Substitutions in a minibinder against a DUF5615 domain protein

The target is a DUF5615 domain-containing protein from a Phycisphaerae bacterium: MQWLLHGNLHPGVADALRARGDTAHGVDELGLGPAADRAEILQAAHVRQWDILTTDSELAQAPFDGRARFGRSIVFLRREGGDAEQSDAIDRLFARHKRLSPGRLYTVTAGRVKVRQLPTGNW

The starting design is a 94-residue minibinder: LEAYMRRVENDPSYSAADRQLLREFRRENERNRAAMMNFEVVDLTGSSSSSSSSSSSSAGRLPVTAEEQAESAREFDQITYNALERLLAELRAQ

Predicted structure:
């Protein structure tokens, strides 16, 4: 799987994904200007068929305010935490969800994940 | 918030075309609210002392608490308010 890492993520999160055999990309790899908004970021990741891992609630919520559609998976880590807490959240998520479903938002909190479908629409 | 959207939608200072955009916003917002509020909760603390095949609950699915529902409603209200204010600012900028 290929991942866009967005927001305040510690380096160990990328290493946890790479240990699974996944690829991690930074926002700078999208080739967008510094003024790019969240809808532009979502669209760029969607075109590349990347999943998104983020700590930014505005990015995770942008599909719900009508500005953007996203057809892959978004994982939103709601916990403020250091490298170990973020890495543990990722490990726990994948221990429970061996494979993520496309078109879903996973909001990860302490010990719980909320699973929502992203707003439907033709992409 | 809904009362606010209705007051704005019926405000005669907006043109008929602008009021139609506000009605379309409201309809899309209602659909997005349904998506936001329709979620399941899964337990990530699943006991490692339970083997994966011998767990009493194989899905780990939990009842959604009233607090989680209320939190999601508050989050979506904020999303709606922000989106409406952006739309209104665009309409007023001509």
């Amino acid at each position: 799987m290929q991942w866009l890492l967005h927001g305040n993520l510690h380096p160990g999160v990328a290493d946890a994904l790479r240990a699974r055999g996944d690829t991690a990309h930074g926002v700078d790899e999208l080739g967008l200007g510094p003024a790019a908004d969240r809808a532009e970021i979502l669209q760029a990741a969607h075109v590349r068929q990347w999943d998104i891992l983020t700590t930014d609630s505005e990015l995770a919520q942008a599909p719900f305010d009508g500005r953007a559609r996203f057809g892959r998976s978004i994982v939103f880590l709601r916990r403020e935490g250091g490298d170990a807490e973020q890495s543990d959240a990722i490990d726990r998520l994948f221990a429970r969800h061996k494979r993520l479903s496309p078109g879903r938002l996973y909001t990860v909190t302490a010990g719980r994940v909320k699973v929502r479908q992203l707003p439907t629409g033709n992409w | 918030l809904e009362a606010y959207m209705r007051r704005v939608e019926n405000d005669p200072s907006y043109s008929a075309a602008d009021r139609q955009l506000l009605r379309e916003f409201r309809r899309e917002n209602e659909r997005n609210r349904a998506a936001m509020m329709n979620f399941e909760v899964v337990d990530l603390t699943g006991s490692s002392s339970s083997s994966s095949s011998s767990s009493s609950s194989s899905a780990g699915r939990l009842p959604v608490t009233a607090e989680e529902q209320a939190e999601s409603a508050r989050e979506f209200d904020q999303i709606t308010y922000n989106a409406l204010e952006r739309l209104l600012a665009e309409l007023r900028a001509q």

The site centres on the target strand from Arg112 to Gln117. On one side lie Arg92, Leu93, Arg96 and His97; elsewhere around it are Phe64, Asp65, Arg78 and Pro119. The binder pairs a short strand, residues 40 to 43, with the target's, and brings its second and third helices against the surrounding surface. All structures and effects here come from computer prediction, and none is confirmed by experiment. Each variant is built on the best design so far, the incumbent, and compared with it.

The first variant combines E28A, E40F and E75P, and is predicted to be severely damaging. No reliable bound structure emerges. In the starting binder, Glu28 lies near target Arg69, Glu40 makes backbone hydrogen bonds with target Val115, and Glu75 forms a salt bridge with target Arg78. Proline removes that charge and tends to break helices, a plausible cause, though not an isolated one.

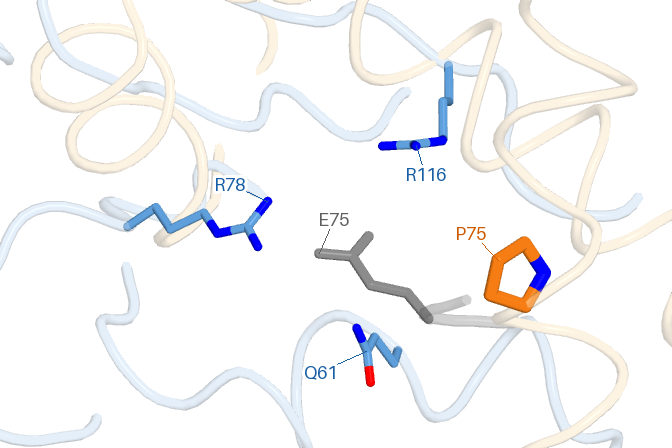
E75P overlaid on the earlier pose near target Gln61, Arg78 and Arg116, with the old side chain gray, the new one orange and target residues blue. Each close-up shows one of several predicted models, with close polar atoms joined by dashes; the text counts only contacts that most of the models share.

D43N, S58V and A59V together are predicted to be harmless. Binder Asn43 keeps the backbone hydrogen bond to target Arg96, an interaction that needs no negative side chain. In the binder's long loop, Val59 settles against Arg96 while residue 58 stays clear of the target. With no overall gain, the starting design remains the incumbent.

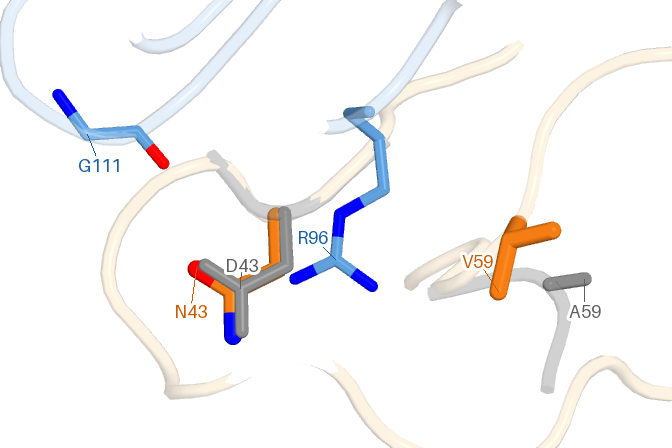
D43N and A59V beside target Arg96 and Gly111.

With L62Y, E68R and E75V, predicted affinity falls sharply. The model cannot place this binder with confidence. In the incumbent, Leu62 rests on target Arg112, and Glu68 and Glu75 pair with target Arg112 and Arg78. Removing one acid and reversing the other's charge probably suits this basic surface poorly.

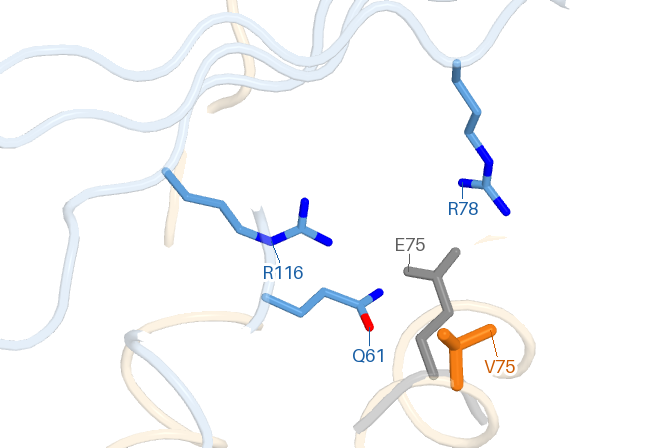
E75V superimposed on the earlier pose, with target Gln61, Arg78 and Arg116.

The variant carrying M36W, V42Q and E68D is superior by the score and becomes the incumbent. Binder Trp36 keeps methionine's contacts with target Phe64 and Arg116, and its broad ring also reaches Gln61. Binder Gln42 adds hydrogen bonds to target Arg96 and His97 while preserving the strand pairing. The shorter Asp68 forms salt bridges with both Arg112 and Lys114 of the target, where glutamate bridged only to Arg112. Binder Glu28 also engages target Arg69, although a few contacts elsewhere lapse. Any of the substitutions could contribute.

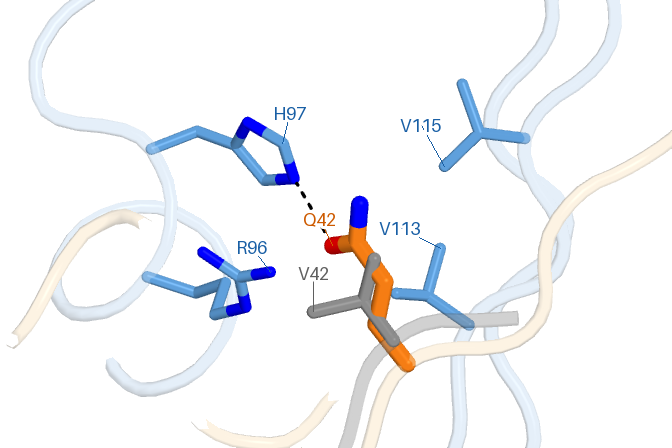
V42Q among target Arg96, His97, Val113 and Val115.

Next come W36R, Q42N and S58Q, which are predicted to impair binding greatly. Binder Arg36 hydrogen-bonds to target Gln61 but no longer packs against Arg116, and it brings positive charge to an already positive region. Binder Asn42 still reaches target His97 but loses Arg96 and the packing on Val113, while Gln58 only grazes His97. The lost packing may outweigh the new polar contact.

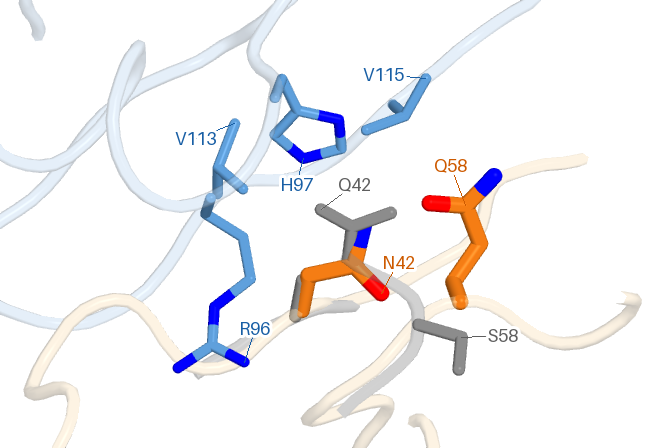
Q42N and S58Q with target Arg96, His97, Val113 and Val115.

Combining A35L, Q42V and S55G is predicted to be advantageous, and this variant takes over as incumbent. Binder Leu35 reaches target Pro119, a nonpolar partner that alanine was not engaging. Restoring Val42 gives up glutamine's hydrogen bonds but retains packing on target Arg96 and Val113, so those bonds appear dispensable. Valine is also well suited to a strand, and the neighbouring Glu40 and Asp43 gain contacts with target Val115 and Arg96. Binder residue 55 stays off the interface.

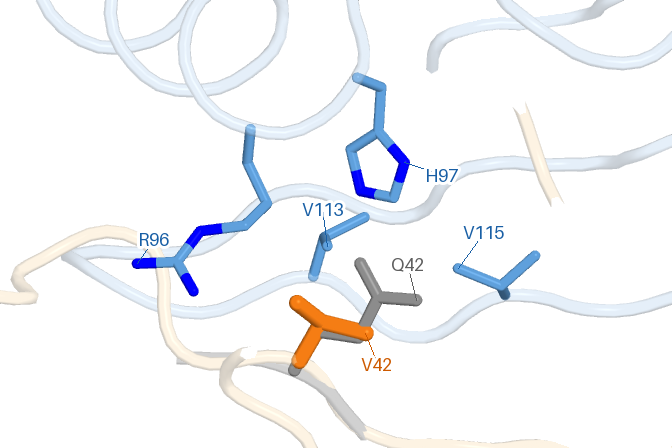
Q42V next to target Arg96, His97, Val113 and Val115.

S49T, L62Y and F76Y give a variant that is inferior by the score. Binder Tyr76 gains a hydrogen bond to the backbone of target Phe64, but Tyr62 loses leucine's faint contact with target Arg112, and binder Val42 slips off Arg96. Residue 49 has no lasting contact in either form. An added hydrogen bond need not improve the whole interface.

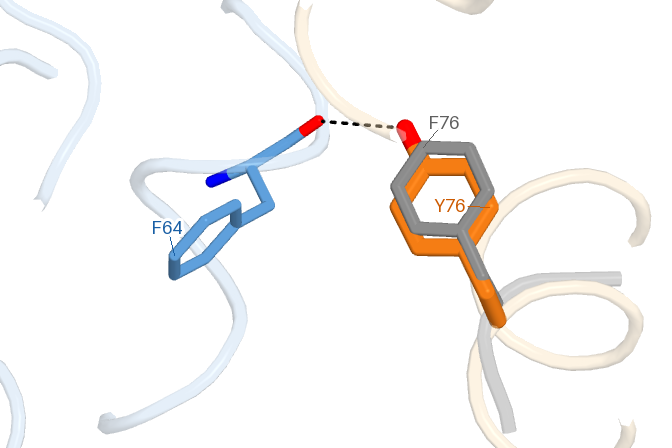
F76Y beside target Phe64.

Predicted affinity falls with L44Y, S51Q and L62D. Binder Leu44 sits among target Arg92, Leu93, Arg96 and Val113, with its backbone bonded to Gly111. Tyrosine keeps much of this and hydrogen-bonds to His97, but loses contact with Arg112, while binder Glu40 stops packing on target Val115. Neither Gln51 nor Asp62 engages the target. The ring may fit less well than leucine, though the contacts do not settle it.

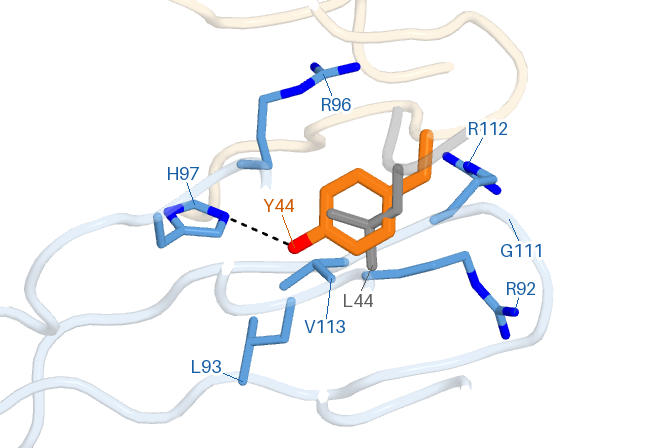
L44Y amid target Arg92, Leu93, Arg96, His97, Gly111, Arg112 and Val113.

E40L, V42W and D43S, all in the binder's strand, are predicted to be very harmful. No dependable complex is obtained. In the incumbent, these positions pair with target Val115 and Val113 and hydrogen-bond to Arg96. Tryptophan may be too bulky for valine's place, and the variant also sheds two acids beside a basic surface.

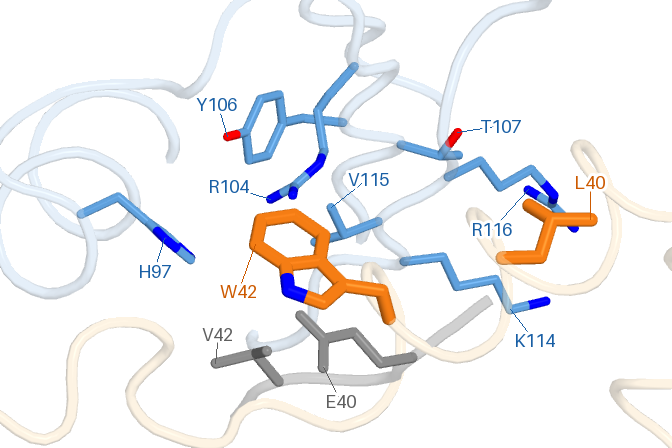
V42W and E40L laid over the earlier pose, with target His97, Arg104, Tyr106, Thr107, Lys114, Val115 and Arg116.

The set G55A, A59K and E71A is predicted to be tolerated, leaving the incumbent in place. Binder Ala71 gives up salt bridges to target Arg78 and Lys114, Lys59 loses the backbone hydrogen bond to target Arg96, and residue 55 remains unengaged. The binder's Glu75 and Asp68 also serve Arg78 and Lys114, which may make Glu71 redundant.

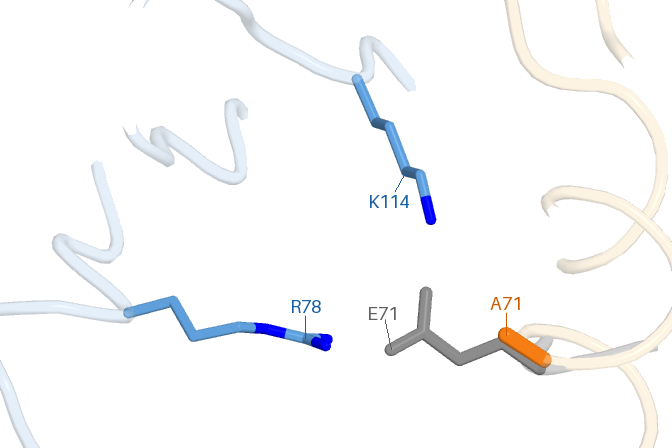
E71A near target Arg78 and Lys114.

L44W with S50A and A59E is predicted to impair binding. Binder Trp44 spreads to target Ala89 and Val108 and hydrogen-bonds to the backbone of Thr109, but leaves Arg96, and binder Val42 no longer packs on target Val113. Glu59 loses its backbone bond to Arg96, as lysine did without evident cost, and Ala50 makes no contact. This points tentatively to the large ring disturbing the fit along the strand.

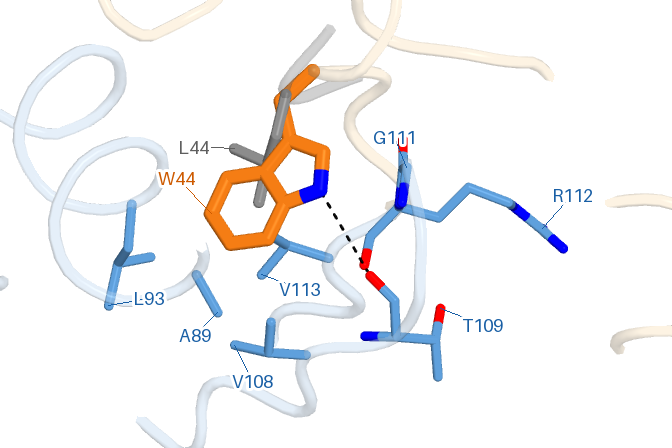
L44W with target Ala89, Leu93, Val108, Thr109, Gly111, Arg112 and Val113.

E24D, L35I and S50G leave predicted affinity about level, so the incumbent stays. Binder Ile35 retains target Pro119 and adds Gln117, while residues 24 and 50 lie off the interface. Either branched hydrophobic side chain seems able to cover the proline.

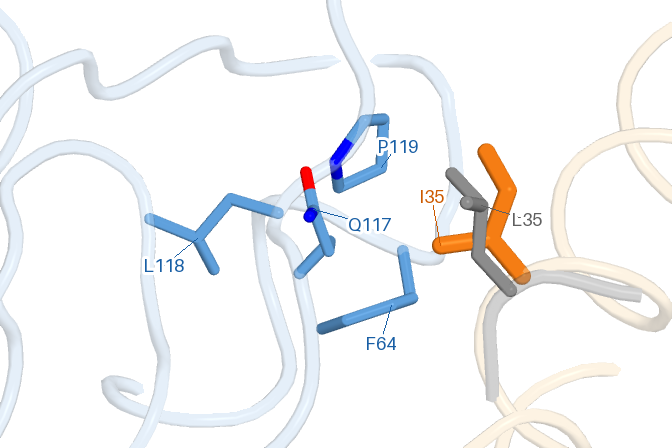
L35I beside target Phe64, Gln117, Leu118 and Pro119.

The combination of E40M, D68E and S72N is inferior by the score. Binder Met40 and Glu68 keep their predecessors' contacts, and Asn72 adds a hydrogen bond to target Lys114 alongside the one to Arg116. Binder Glu71 loses its bridge to Lys114, but that loss was tolerated earlier. The contacts offer no clear explanation.

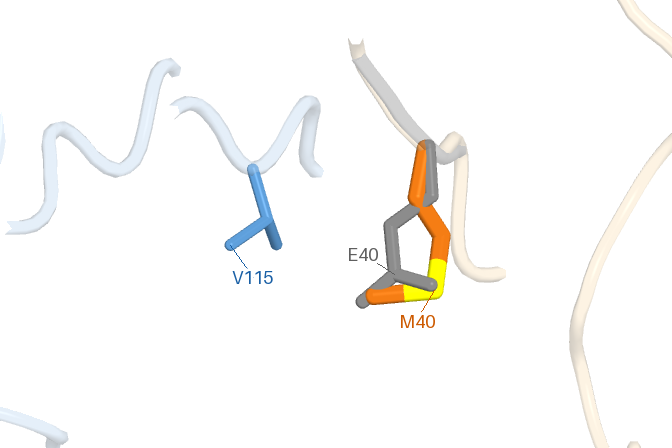
E40M against target Val115.

E28S, E40R and S50P are predicted to be harmless but bring no gain. Binder Ser28 drops the salt bridge to target Arg69, and Pro50 is away from the target. Binder Arg40 loses packing on target Val115 and approaches the like-charged Arg104, yet keeps its backbone pairing. At position 40, the backbone may matter more than the charge.

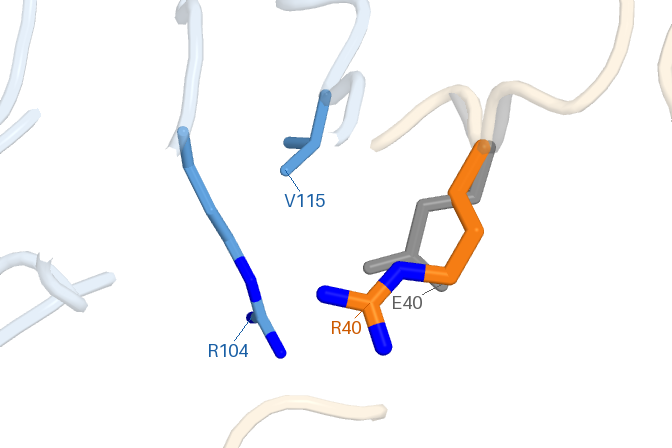
E40R near target Arg104 and Val115.

Under L35N, V42I and E75Y, predicted affinity drops steeply. The polar Asn35 only brushes target Pro119, and Tyr75 cannot form the salt bridge to target Arg78. Binder Ile42 keeps valine's contacts and adds target His97, but binder Trp36 and Glu40 lose packing on Gln61 and Val115. The losses at positions 35 and 75 are the likelier causes. Each replacement of Glu75 so far accompanies a large predicted decline, always with other substitutions present.

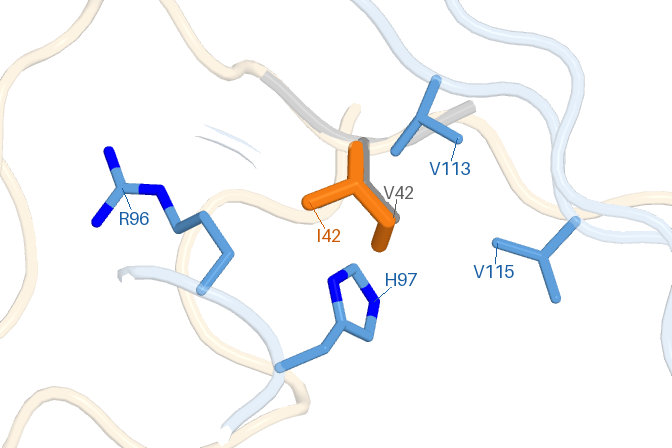
V42I among target Arg96, His97, Val113 and Val115.

E40M, D43E and R86M are predicted to be strongly damaging. The binding mode becomes uncertain. Met40 was compatible with a bound structure earlier, which directs suspicion to the other substitutions. Glu43 lengthens a side chain in the strand next to target Arg96. Met86 removes the binder's salt bridge to target Asp65, which may be valuable despite the nearby positive charge of target Arg67.

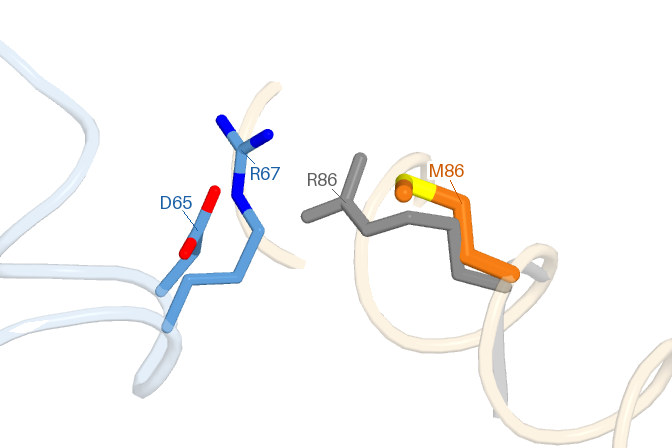
R86M placed on the earlier pose, with target Asp65 and Arg67.

A variant with E28D, D43Y and I79V is predicted to be harmful. Binder Asp28 does not reach target Arg69, though serine lost that bridge with little effect, and Val79 still packs on target Gln61 and Asp65. Tyr43 loses the backbone hydrogen bond to target Arg96, and binder Thr45 leaves Gly111. Disturbance at this end of the strand is a reasonable explanation.

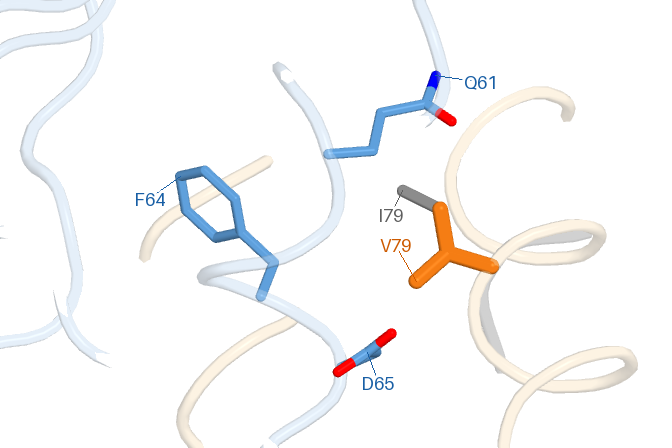
I79V with target Gln61, Phe64 and Asp65.

E28D, L44P and E71V together lower predicted affinity. Binder Pro44 has no amide hydrogen to donate and loses the backbone pairing with target Gly111, along with packing on Arg92, Leu93 and Arg96. Its neighbours Asp43 and Thr45 lose contacts too. Asp28 and Val71 forfeit salt bridges that appeared dispensable before, making proline the leading suspect.

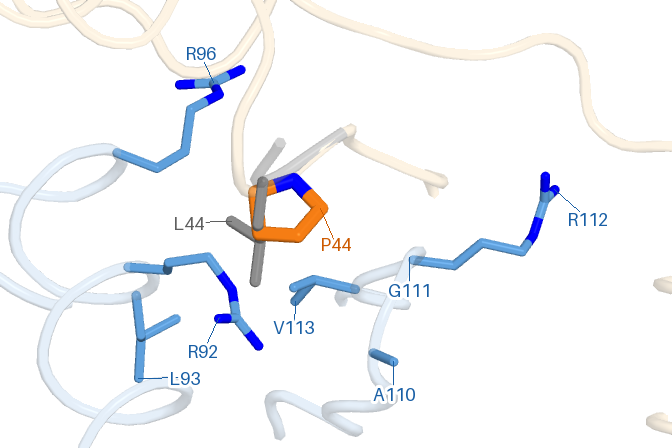
L44P amid target Arg92, Leu93, Arg96, Ala110, Gly111, Arg112 and Val113.

The best design overall carries A35L, M36W, S55G and E68D. It has a confidently modelled interface and is predicted to bind far better than the start: LEAYMRRVENDPSYSAADRQLLREFRRENERNRALWMNFEVVDLTGSSSSSSSSGSSSAGRLPVTAEDQAESAREFDQITYNALERLLAELRAQ

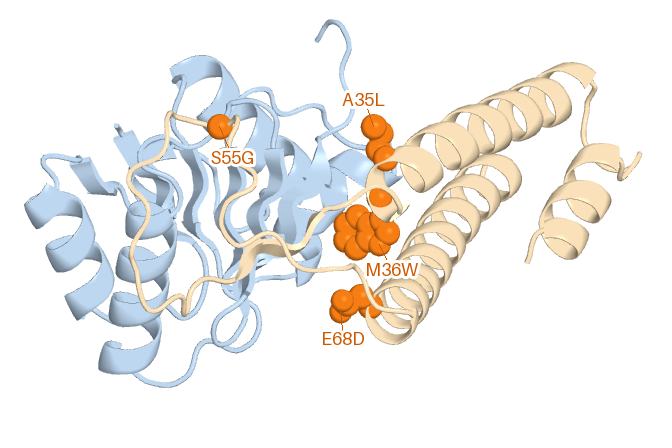
The final complex, with the target pale blue, the binder pale orange and side chains that differ from the start as orange spheres.

For this target, the predictions favor a binder whose residues 40, 42 and 44 pair through their backbones with target Val115, Val113 and Gly111. They favor valine at 42, aspartate or asparagine at 43, and leucine at 44, where both aromatic rings and proline appear only in poorer variants. On the second helix, they favor leucine or isoleucine at 35 against target Pro119, and tryptophan at 36 across Gln61, Phe64 and Arg116.

On the third helix, the predictions favor Asp68 facing target Arg112 and Lys114, Glu75 facing Arg78, and Arg86 facing Asp65. The binder's salt bridges from 28 and 71 look optional, and loop positions 50, 55 and 59 accept some variety. The choices to avoid are positive charge at 36 or 68, loss of the acid at 75, and large rings or proline at 42 to 44. Since the substitutions always come in groups, these preferences remain inferences from the modelled complexes.